# Reading a minibinder interface on a carboxypeptidase regulatory-like domain

The target is a carboxypeptidase regulatory-like domain-containing protein from Betaproteobacteria, possibly one domain of a longer chain. The binder is an 89-residue minibinder.

Target sequence: MKLRNSLLLATALFTALPLAYADGASCSYVNGGIGEGDQAMMRRIAKEFPLQMEFSEGKPGAFVADIPVTITDEHNKVVLNLSNVGPMLYVRLPKGKYTIKAVSNGVTQSSKVTLDGKHSKHVILHWDRPLSPDEAAREKGE

Starting binder sequence: GEFEKRVRRAVEEFQRKLGIRFGSKKSRKIVELLVEAYVKGEAEISLDEMANIVEELSAQGKSFKEIFEEIAKHVPPNPEIKKLIEERQ

Predicted structure:
Amino acid sequence: MKLRNSLLLATALFTALPLAYADGASCSYVNGGIGEGDQAMMRRIAKEFPLQMEFSEGKPGAFVADIPVTITDEHNKVVLNLSNVGPMLYVRLPKGKYTIKAVSNGVTQSSKVTLDGKHSKHVILHWDRPLSPDEAAREKGE
Amino acid sequence: GEFEKRVRRAVEEFQRKLGIRFGSKKSRKIVELLVEAYVKGEAEISLDEMANIVEELSAQGKSFKEIFEEIAKHVPPNPEIKKLIEERQ
């Protein structure tokens, strides 16, 4: 009797587990920016965070919230996985290389960042979309 | 038609008052249905009040599920809204 059939069971378990996991992070972070008051507060604390992220869509770049975000280190270890991010996410991470992935309306954006332990990095993840007719009208004369 | 155009305009106004757009298809649909109730004159609260609820509860750390549940108390019961909210978890 071969035990190789257990690989098929492991594959099935793999497909059943991901994406349903609870939020988690191995680093401190602040998620915010809904409303002008909270945006101002986020900007006041930004200098305390080596990694500062903003999420936007369209033109001229409206803020986007309620998006999942994952950050992995250079060994593909997940250091942050949050389901309800935005429009601002500030994270304390040590010096190193990281990959940021965020999903808005089914579209994944990704950014690679190197933190040098000295300077903050400000990263914008942006999704393109065409202007709606009302948005186009507003740009022309409203 | 004209009703769908009014709903779309009202959704854009709601998002403009909030200063955000929703990055989840389920949340966009929930928002559309809530604002539709407002456009029909069936909501007990205005778009400004809906936006205030989002801002206040988000600042308290509430989930969008909890936020949409609170807003939904102010519109007629809608099985589709309830279903979409429950699916968010």

Every structure here is a computed model, and the direction of each change in binding is likewise a computer prediction that no measurement has confirmed.

## The site and the starting contacts

The binder faces a mixed surface. Its greasy part comes from the target's Ile34, Ala62, Phe63, Val64, Ala65 and Pro87, with Gly35 alongside. Around this lie charged and polar residues: the target's Glu57, Asp66, Asn105 and Arg129, and, on a helix, Glu135 and Arg138.

In the starting model, the loop after the binder's helix 1 does much of the work. Ile20 packs against the target's Ile34, Phe63, Ala65 and Pro87. Arg21 forms salt bridges with the target's Glu57 and Glu135, while its backbone hydrogen-bonds with Phe63 and Ala65. Gly23 adds backbone hydrogen bonds with the target's Ala65 and Asn105. Farther along, Phe64 on helix 4 rests on the target's Ile34 and Asp66, and Arg88 near the C-terminus pairs with Asp66.

As each mutant is introduced, pause at the substitutions and guess the result before reading on.

## The recognition loop and helix 4

With I20Q + G23Y + S24I + F64Y, the predicted affinity of the binder for the target falls sharply, so the starting design remains the working design. Ile20 and Phe64 supply greasy contacts, Gly23 supplies backbone hydrogen bonds, and Ser24 only brushes the target's Asp66 and Asn105. The mutant has no reliably placed model, so its new contacts cannot be read. One plausible contributor is Gln20, a polar side chain where the target offers a mostly hydrophobic surface, but the four substitutions are not separated.

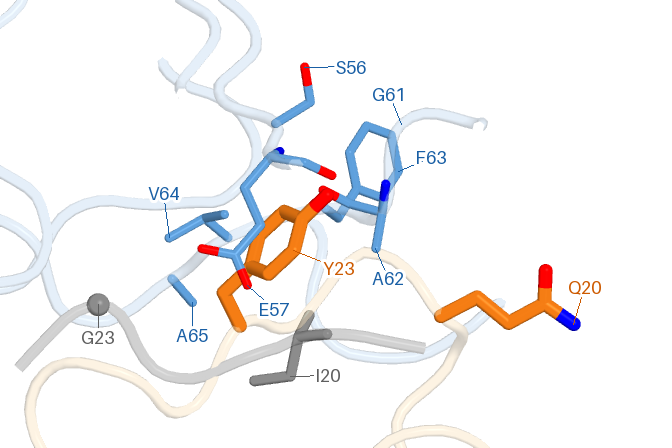
Close-up of I20Q and G23Y near the target's Phe63, Val64 and Ala65, with the old side chains in gray, the new ones in orange and the target's residues in blue; the mutant is laid onto the earlier design's pose. Here and below, any dashes link polar atoms that lie close in one sampled model; the discussion ignores those that don't recur across predictions.

Note: G19P + F22M + F64P is expected to weaken the complex with the target by a wide margin, and none of the three is kept. Gly19 and Phe22 sit in the loop, where each makes only light contact: Gly19 with the target's Phe63, Phe22 with Ala65, Asp66 and Asn105. Phe64 packs more firmly. Again the model gives no trustworthy placement. Proline fits poorly inside most helices, so Pro64 may disturb helix 4 as well as remove an aromatic contact.

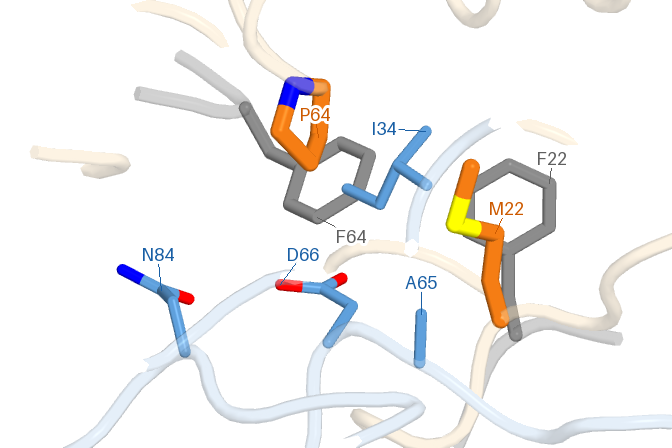
Close-up of F22M and F64P near the target's Ile34, Ala65, Asp66 and Asn84.

The S63L mutant's affinity probably stays about level with that of the working design, which is left as it was. Ser63, in the loop just before helix 4, has no steady contact with the target. Leu63 gains one, packing on the target's Asn84. That neighbor is polar, which may be why a greasy side chain earns so little there.

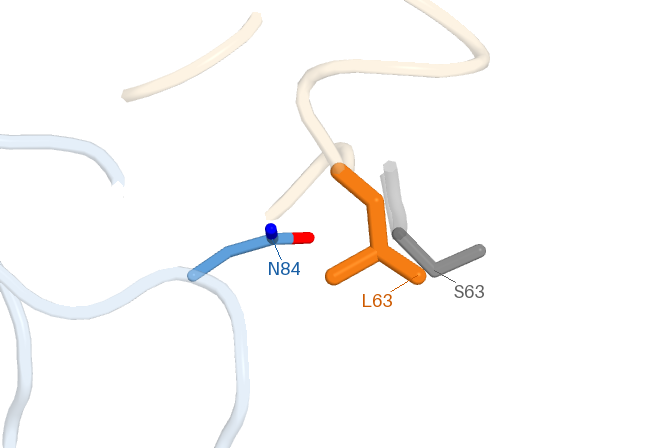
Close-up of S63L beside the target's Asn84.

Now R16D + R21Y + R88Q: relative to the working design, predicted binding deteriorates, and the substitutions are dropped. Asp16 removes a like-charge approach between Arg16 and the target's Arg138, but makes no steady contact of its own. Tyr21 keeps the packing on the target's Glu57, Ala62 and Arg129 and hydrogen-bonds to Arg129 and Glu135, yet it cannot form Arg21's salt bridges. Gln88 loses the one with the target's Asp66. The lost charge pairs probably matter, though the mutant does not say which matters most.

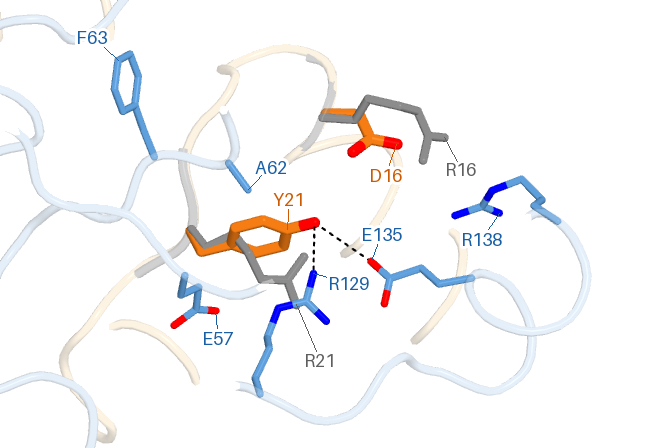
Close-up of R16D and R21Y near the target's Glu57, Arg129, Glu135 and Arg138.

## The face of helix 3

With E55I, the predicted affinity of the binder for the target rises, and Ile55 is carried forward into the working design. Glu55 packs only on the target's Gly35; Ile55 reaches both Ile34 and Gly35. Nearby, the backbone of Leu18 gains a hydrogen bond with the target's Gly35, although Arg21 loses its salt bridge with Glu57. The likely reason for the gain is simple: a hydrophobic side chain suits the target's Ile34 better than a charged one.

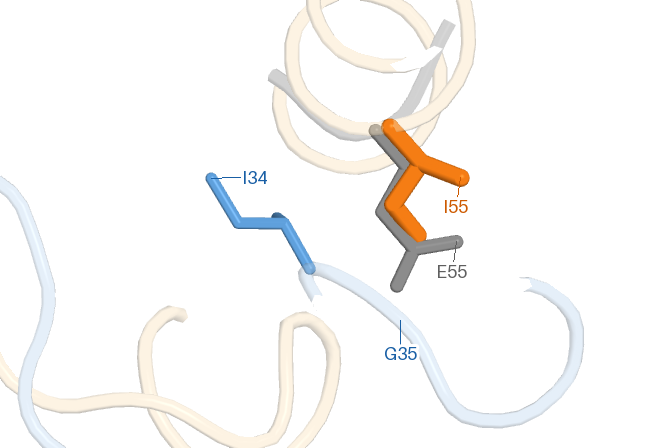
Close-up of E55I against the target's Ile34 and Gly35.

Note: A59S is expected to leave the complex with the target about unchanged, and Ala59 stays. This residue lies one turn farther along helix 3 and has no steady target contact, either as alanine or as serine. Arg28 does lose its salt bridge with the target's Glu57 in this model, but the prediction hardly moves. The substitution is small and sits away from the main contacts, which fits a level result.

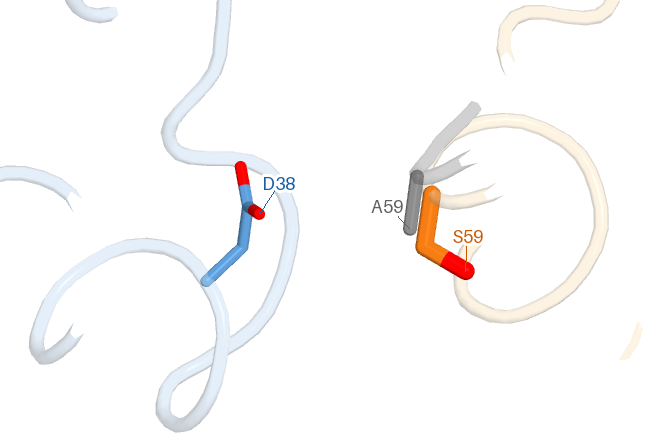
Close-up of A59S, with the target's Asp38 nearby.

## Helix 1, the loop and helix 2

The R9Y + R21K + F22R + G23M mutant's affinity probably sinks far below that of the working design, so all four are discarded. Arg9 on helix 1 pairs with the target's Asp134; the other three positions belong to the recognition loop. No dependable placement emerges. Lys21 keeps the positive charge, so charge loss at that position cannot be the explanation. Arg22 may be costly, since it puts a charge where Phe22 lies close to the target's Val64 and Ala65, but this remains a guess.

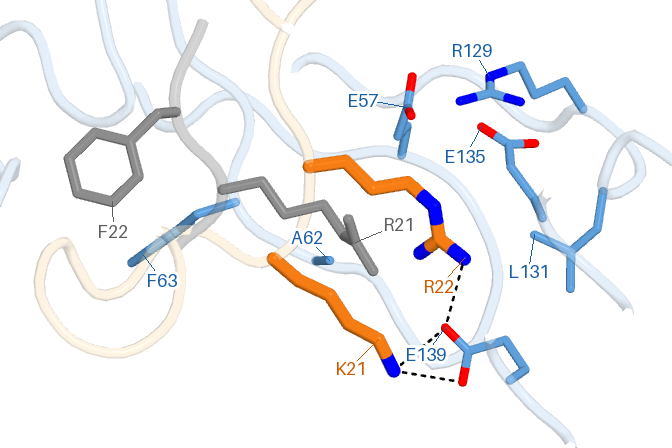
Close-up of R21K and F22R near the target's Glu57, Ala62, Phe63 and Glu135.

Next comes R9E + E12S + L18F; relative to the working design, predicted binding deteriorates, and nothing is retained. Glu9 loses the salt bridge with the target's Asp134, as expected when two negative charges face each other. Ser12 merely grazes the target's Arg138. Phe18 keeps its backbone hydrogen bond with Gly35 and packs on the target's Ile34, but Ile20 loses its own contact with Ile34, and Ile55 loses Gly35. The bigger side chain therefore seems to rearrange the greasy contacts rather than simply add to them.

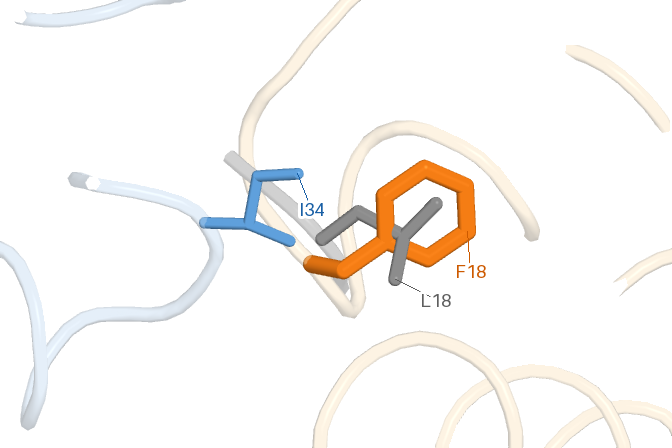
Close-up of L18F against the target's Ile34.

With R8N + Q15E + K25E + R28K, the predicted affinity of the binder for the target rises, and all four join the working design. This is not obvious from the direct contacts. Asn8 gives up a salt bridge with the target's Asp134, and Lys28 gives up one with Glu57, leaving only a light touch on Asn105. Glu15 touches nothing on the target. In return, the backbone of residue 25 hydrogen-bonds to the target's Asn105, and Arg21 regains its salt bridge with Glu57. That regained pair may help, but the contacts do not fully account for the gain or assign it to one substitution.

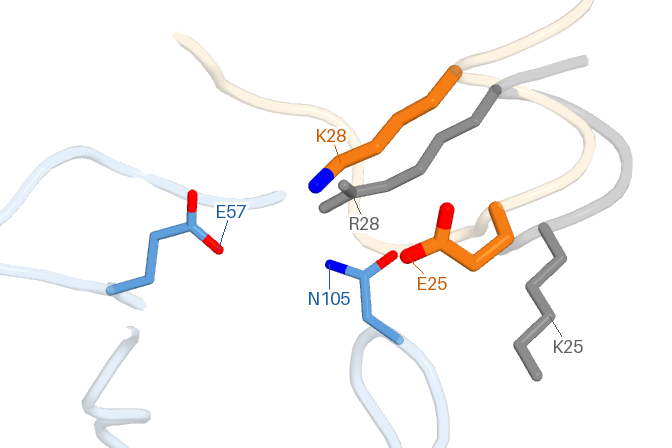
Close-up of K25E and R28K near the target's Glu57 and Asn105.

## The recognition loop revisited

Note: R21Y + G23H + Q89I is expected to weaken the complex with the target severely, and the working design stands. Tyr21 still packs on the target's Ala62 but loses Glu57 altogether, along with a backbone hydrogen bond to Ala65. His23 gains packing on the target's Glu57 and Val64 and a side-chain hydrogen bond to Ser104. Ile89 only grazes Asp66, while neighboring Arg88 loses its salt bridge with that same residue. The new contacts at His23 apparently do not make up for the lost charge pairs.

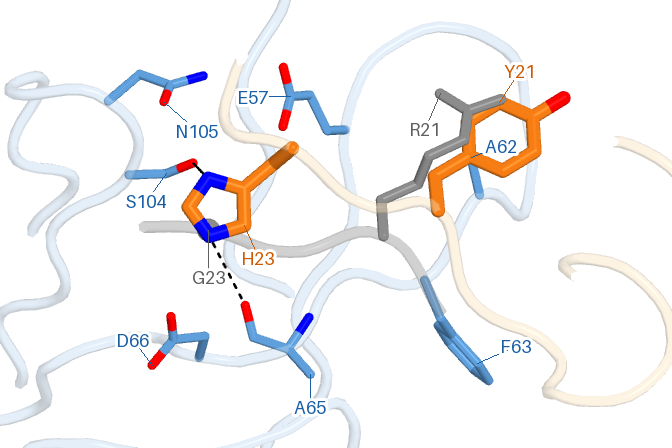
Close-up of R21Y and G23H near the target's Glu57, Ala62, Ala65, Ser104 and Asn105.

The L18E + R21Q + F22L + I55T mutant's affinity probably sinks far below that of the working design, and none of these substitutions is adopted. Before the change, Leu18 and Ile55 both pack on the target's Ile34, and Arg21 pairs with Glu57. Afterward, there is no settled pose to inspect. Glu18 and Thr55 make the surface facing Ile34 more polar, a reasonable suspect, but the four changes cannot be told apart.

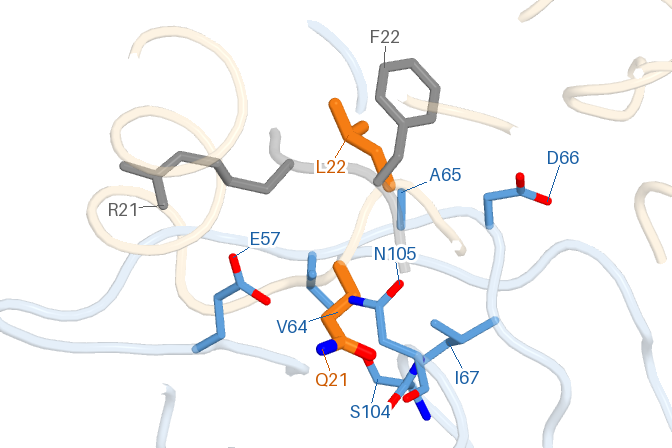
Close-up of R21Q and F22L near the target's Glu57, Val64, Ala65 and Asn105, with the mutant laid onto the earlier design's pose.

## Positions away from the contact surface

For E32R, relative to the working design, predicted binding persists about unchanged, and Glu32 stays for now. Residue 32 is on helix 2, without steady target contact before or after. Even a full reversal of charge has little visible effect here, presumably because the side chain is too far from the target.

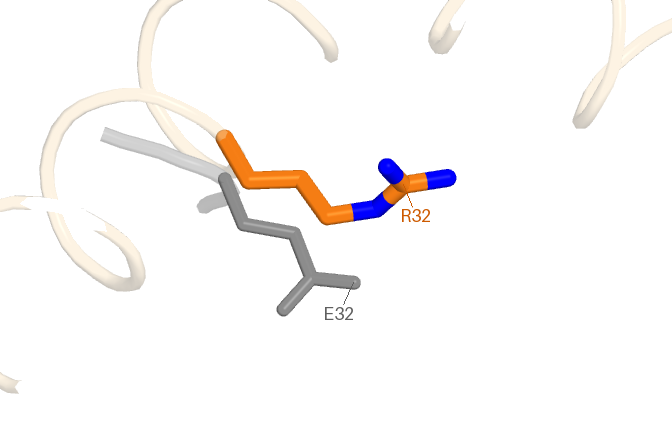
Close-up of E32R, with no target residue close enough to be drawn.

With E4R + E32R + E86A, the predicted affinity of the binder for the target rises, and all three are carried forward. Residues 4, 32 and 86 lie on helices 1, 2 and 5, and none has steady contact with the target in either version. The one gain at the interface is elsewhere: Lys28 now hydrogen-bonds to the target's Asn105. E32R alone makes little difference, so the improvement more likely involves E4R, E86A or the combination. The contacts do not explain it further.

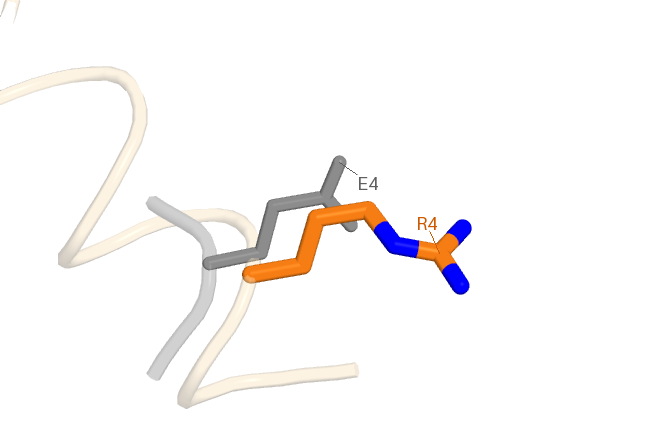
Close-up of E4R, with no target residue close enough to be drawn.

Note: A59S + K82E + Q89P is expected to weaken the complex with the target, and the working design is unchanged. Ala59 barely reaches the target's Arg4 and Asp38, and Ser59 loses even that; residues 82 and 89 have no steady contact in either form. The visible losses are indirect: Lys28 to Asn105, Phe64 to Asn84, and Arg88 to Asp66. A59S alone was nearly neutral in an earlier background, so suspicion shifts to the other two or to the combination. Rigid Pro89, right beside Arg88, could plausibly disturb that salt bridge.

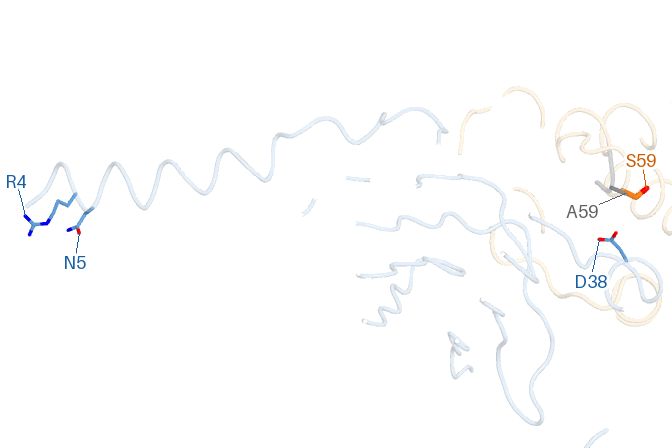
Close-up of A59S near the target's Arg4, Asn5 and Asp38.

## Loop and helices together

The R9K + R21M + S24D + K28Q mutant's affinity probably sinks far below that of the working design, so all four are rejected. In the working design, Arg21 pairs with the target's Glu57 and Lys28 hydrogen-bonds to Asn105; Arg9 has no steady contact. The mutant has no well-defined placement. Met21 is uncharged and cannot replace the salt bridge to Glu57, which may contribute to the loss.

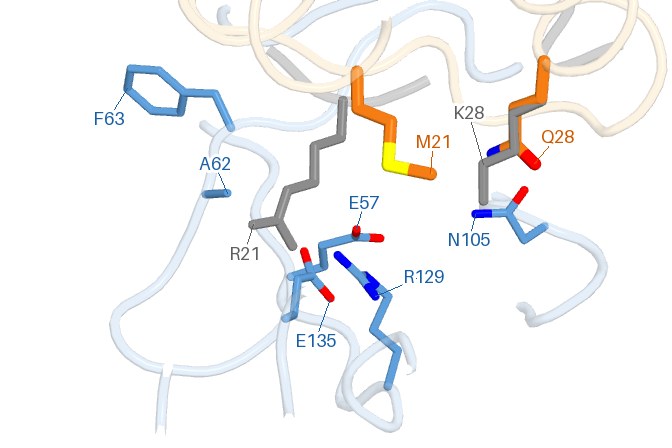
Close-up of R21M and K28Q near the target's Glu57, Asn105, Arg129 and Glu135, with the mutant laid onto the earlier design's pose.

Then E12T + L18V + G23K + S58D; relative to the working design, predicted binding deteriorates markedly, and none is kept. The result is instructive because several contacts are gained. Thr12 hydrogen-bonds to the backbone of the target's Arg138, Lys23 pairs with Glu57, and Asp58 pairs with Lys2. But Val18 loses its packing on the target's Ile34, as does Ile55, and Ile20 loses Phe63. The backbone hydrogen bond between residue 23 and Asn105 also goes. New polar contacts seem unable to repay the shrinking hydrophobic contact.

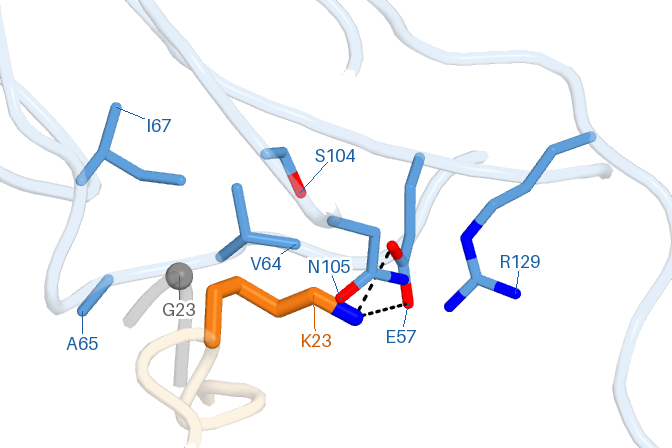
Close-up of G23K near the target's Glu57, Val64, Ile67, Asn105 and Arg129.

The G1S mutant's affinity probably stays about level with that of the working design, and Gly1 remains. The first residue has no steady target contact as glycine or as serine, so a small change there has little to act on.

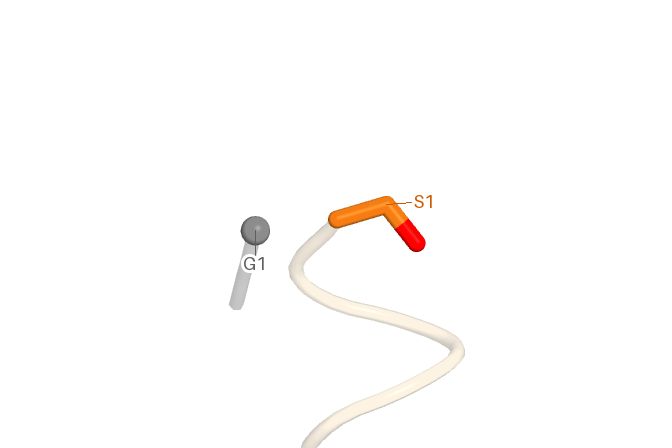
Close-up of G1S, with no target residue close enough to be drawn.

## The finished design

The overall best is the E4R + E32R + E86A mutant, which also carries E55I and R8N + Q15E + K25E + R28K. It is predicted to bind far better than the starting design.

Final binder sequence: GEFRKRVNRAVEEFERKLGIRFGSEKSKKIVRLLVEAYVKGEAEISLDEMANIVIELSAQGKSFKEIFEEIAKHVPPNPEIKKLIAERQ

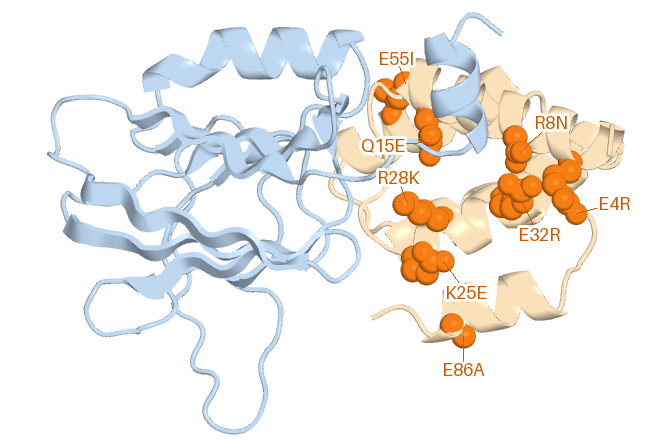
The whole final complex, with the target in pale blue, the binder in pale orange and the side chains that differ from the start as orange spheres.

## What this target wants from a binder

The predictions favor a hydrophobic group against the target's Ile34: leucine at 18, isoleucine at 20 and 55, and phenylalanine at 64. The clearest evidence is E55I, tested alone. Phenylalanine, glutamate and valine at 18 all appear in weaker mutants, so size may matter there as well as greasiness, though always alongside other changes.

At 21, arginine is favored: it can pair with the target's Glu57 while its backbone bonds to the neighboring strand. Tyrosine, lysine, glutamine and methionine all occur in losing combinations, and the lysine case warns that positive charge alone may not be enough. At 23, glycine is the safest choice, since tyrosine, methionine, histidine and lysine all accompany large predicted losses. Keeping Phe22 is prudent too. Arg88, which pairs with the target's Asp66, and Lys28, which reaches Asn105, look like useful polar partners at the edge.

What to avoid is polar or charged replacement in the greasy center, proline at 64, and bulk at 23, with the caution that none of these was tested alone. Away from the contacts, single changes at 1, 32 and 59 do little, yet grouped surface changes sometimes help for reasons the contacts do not show.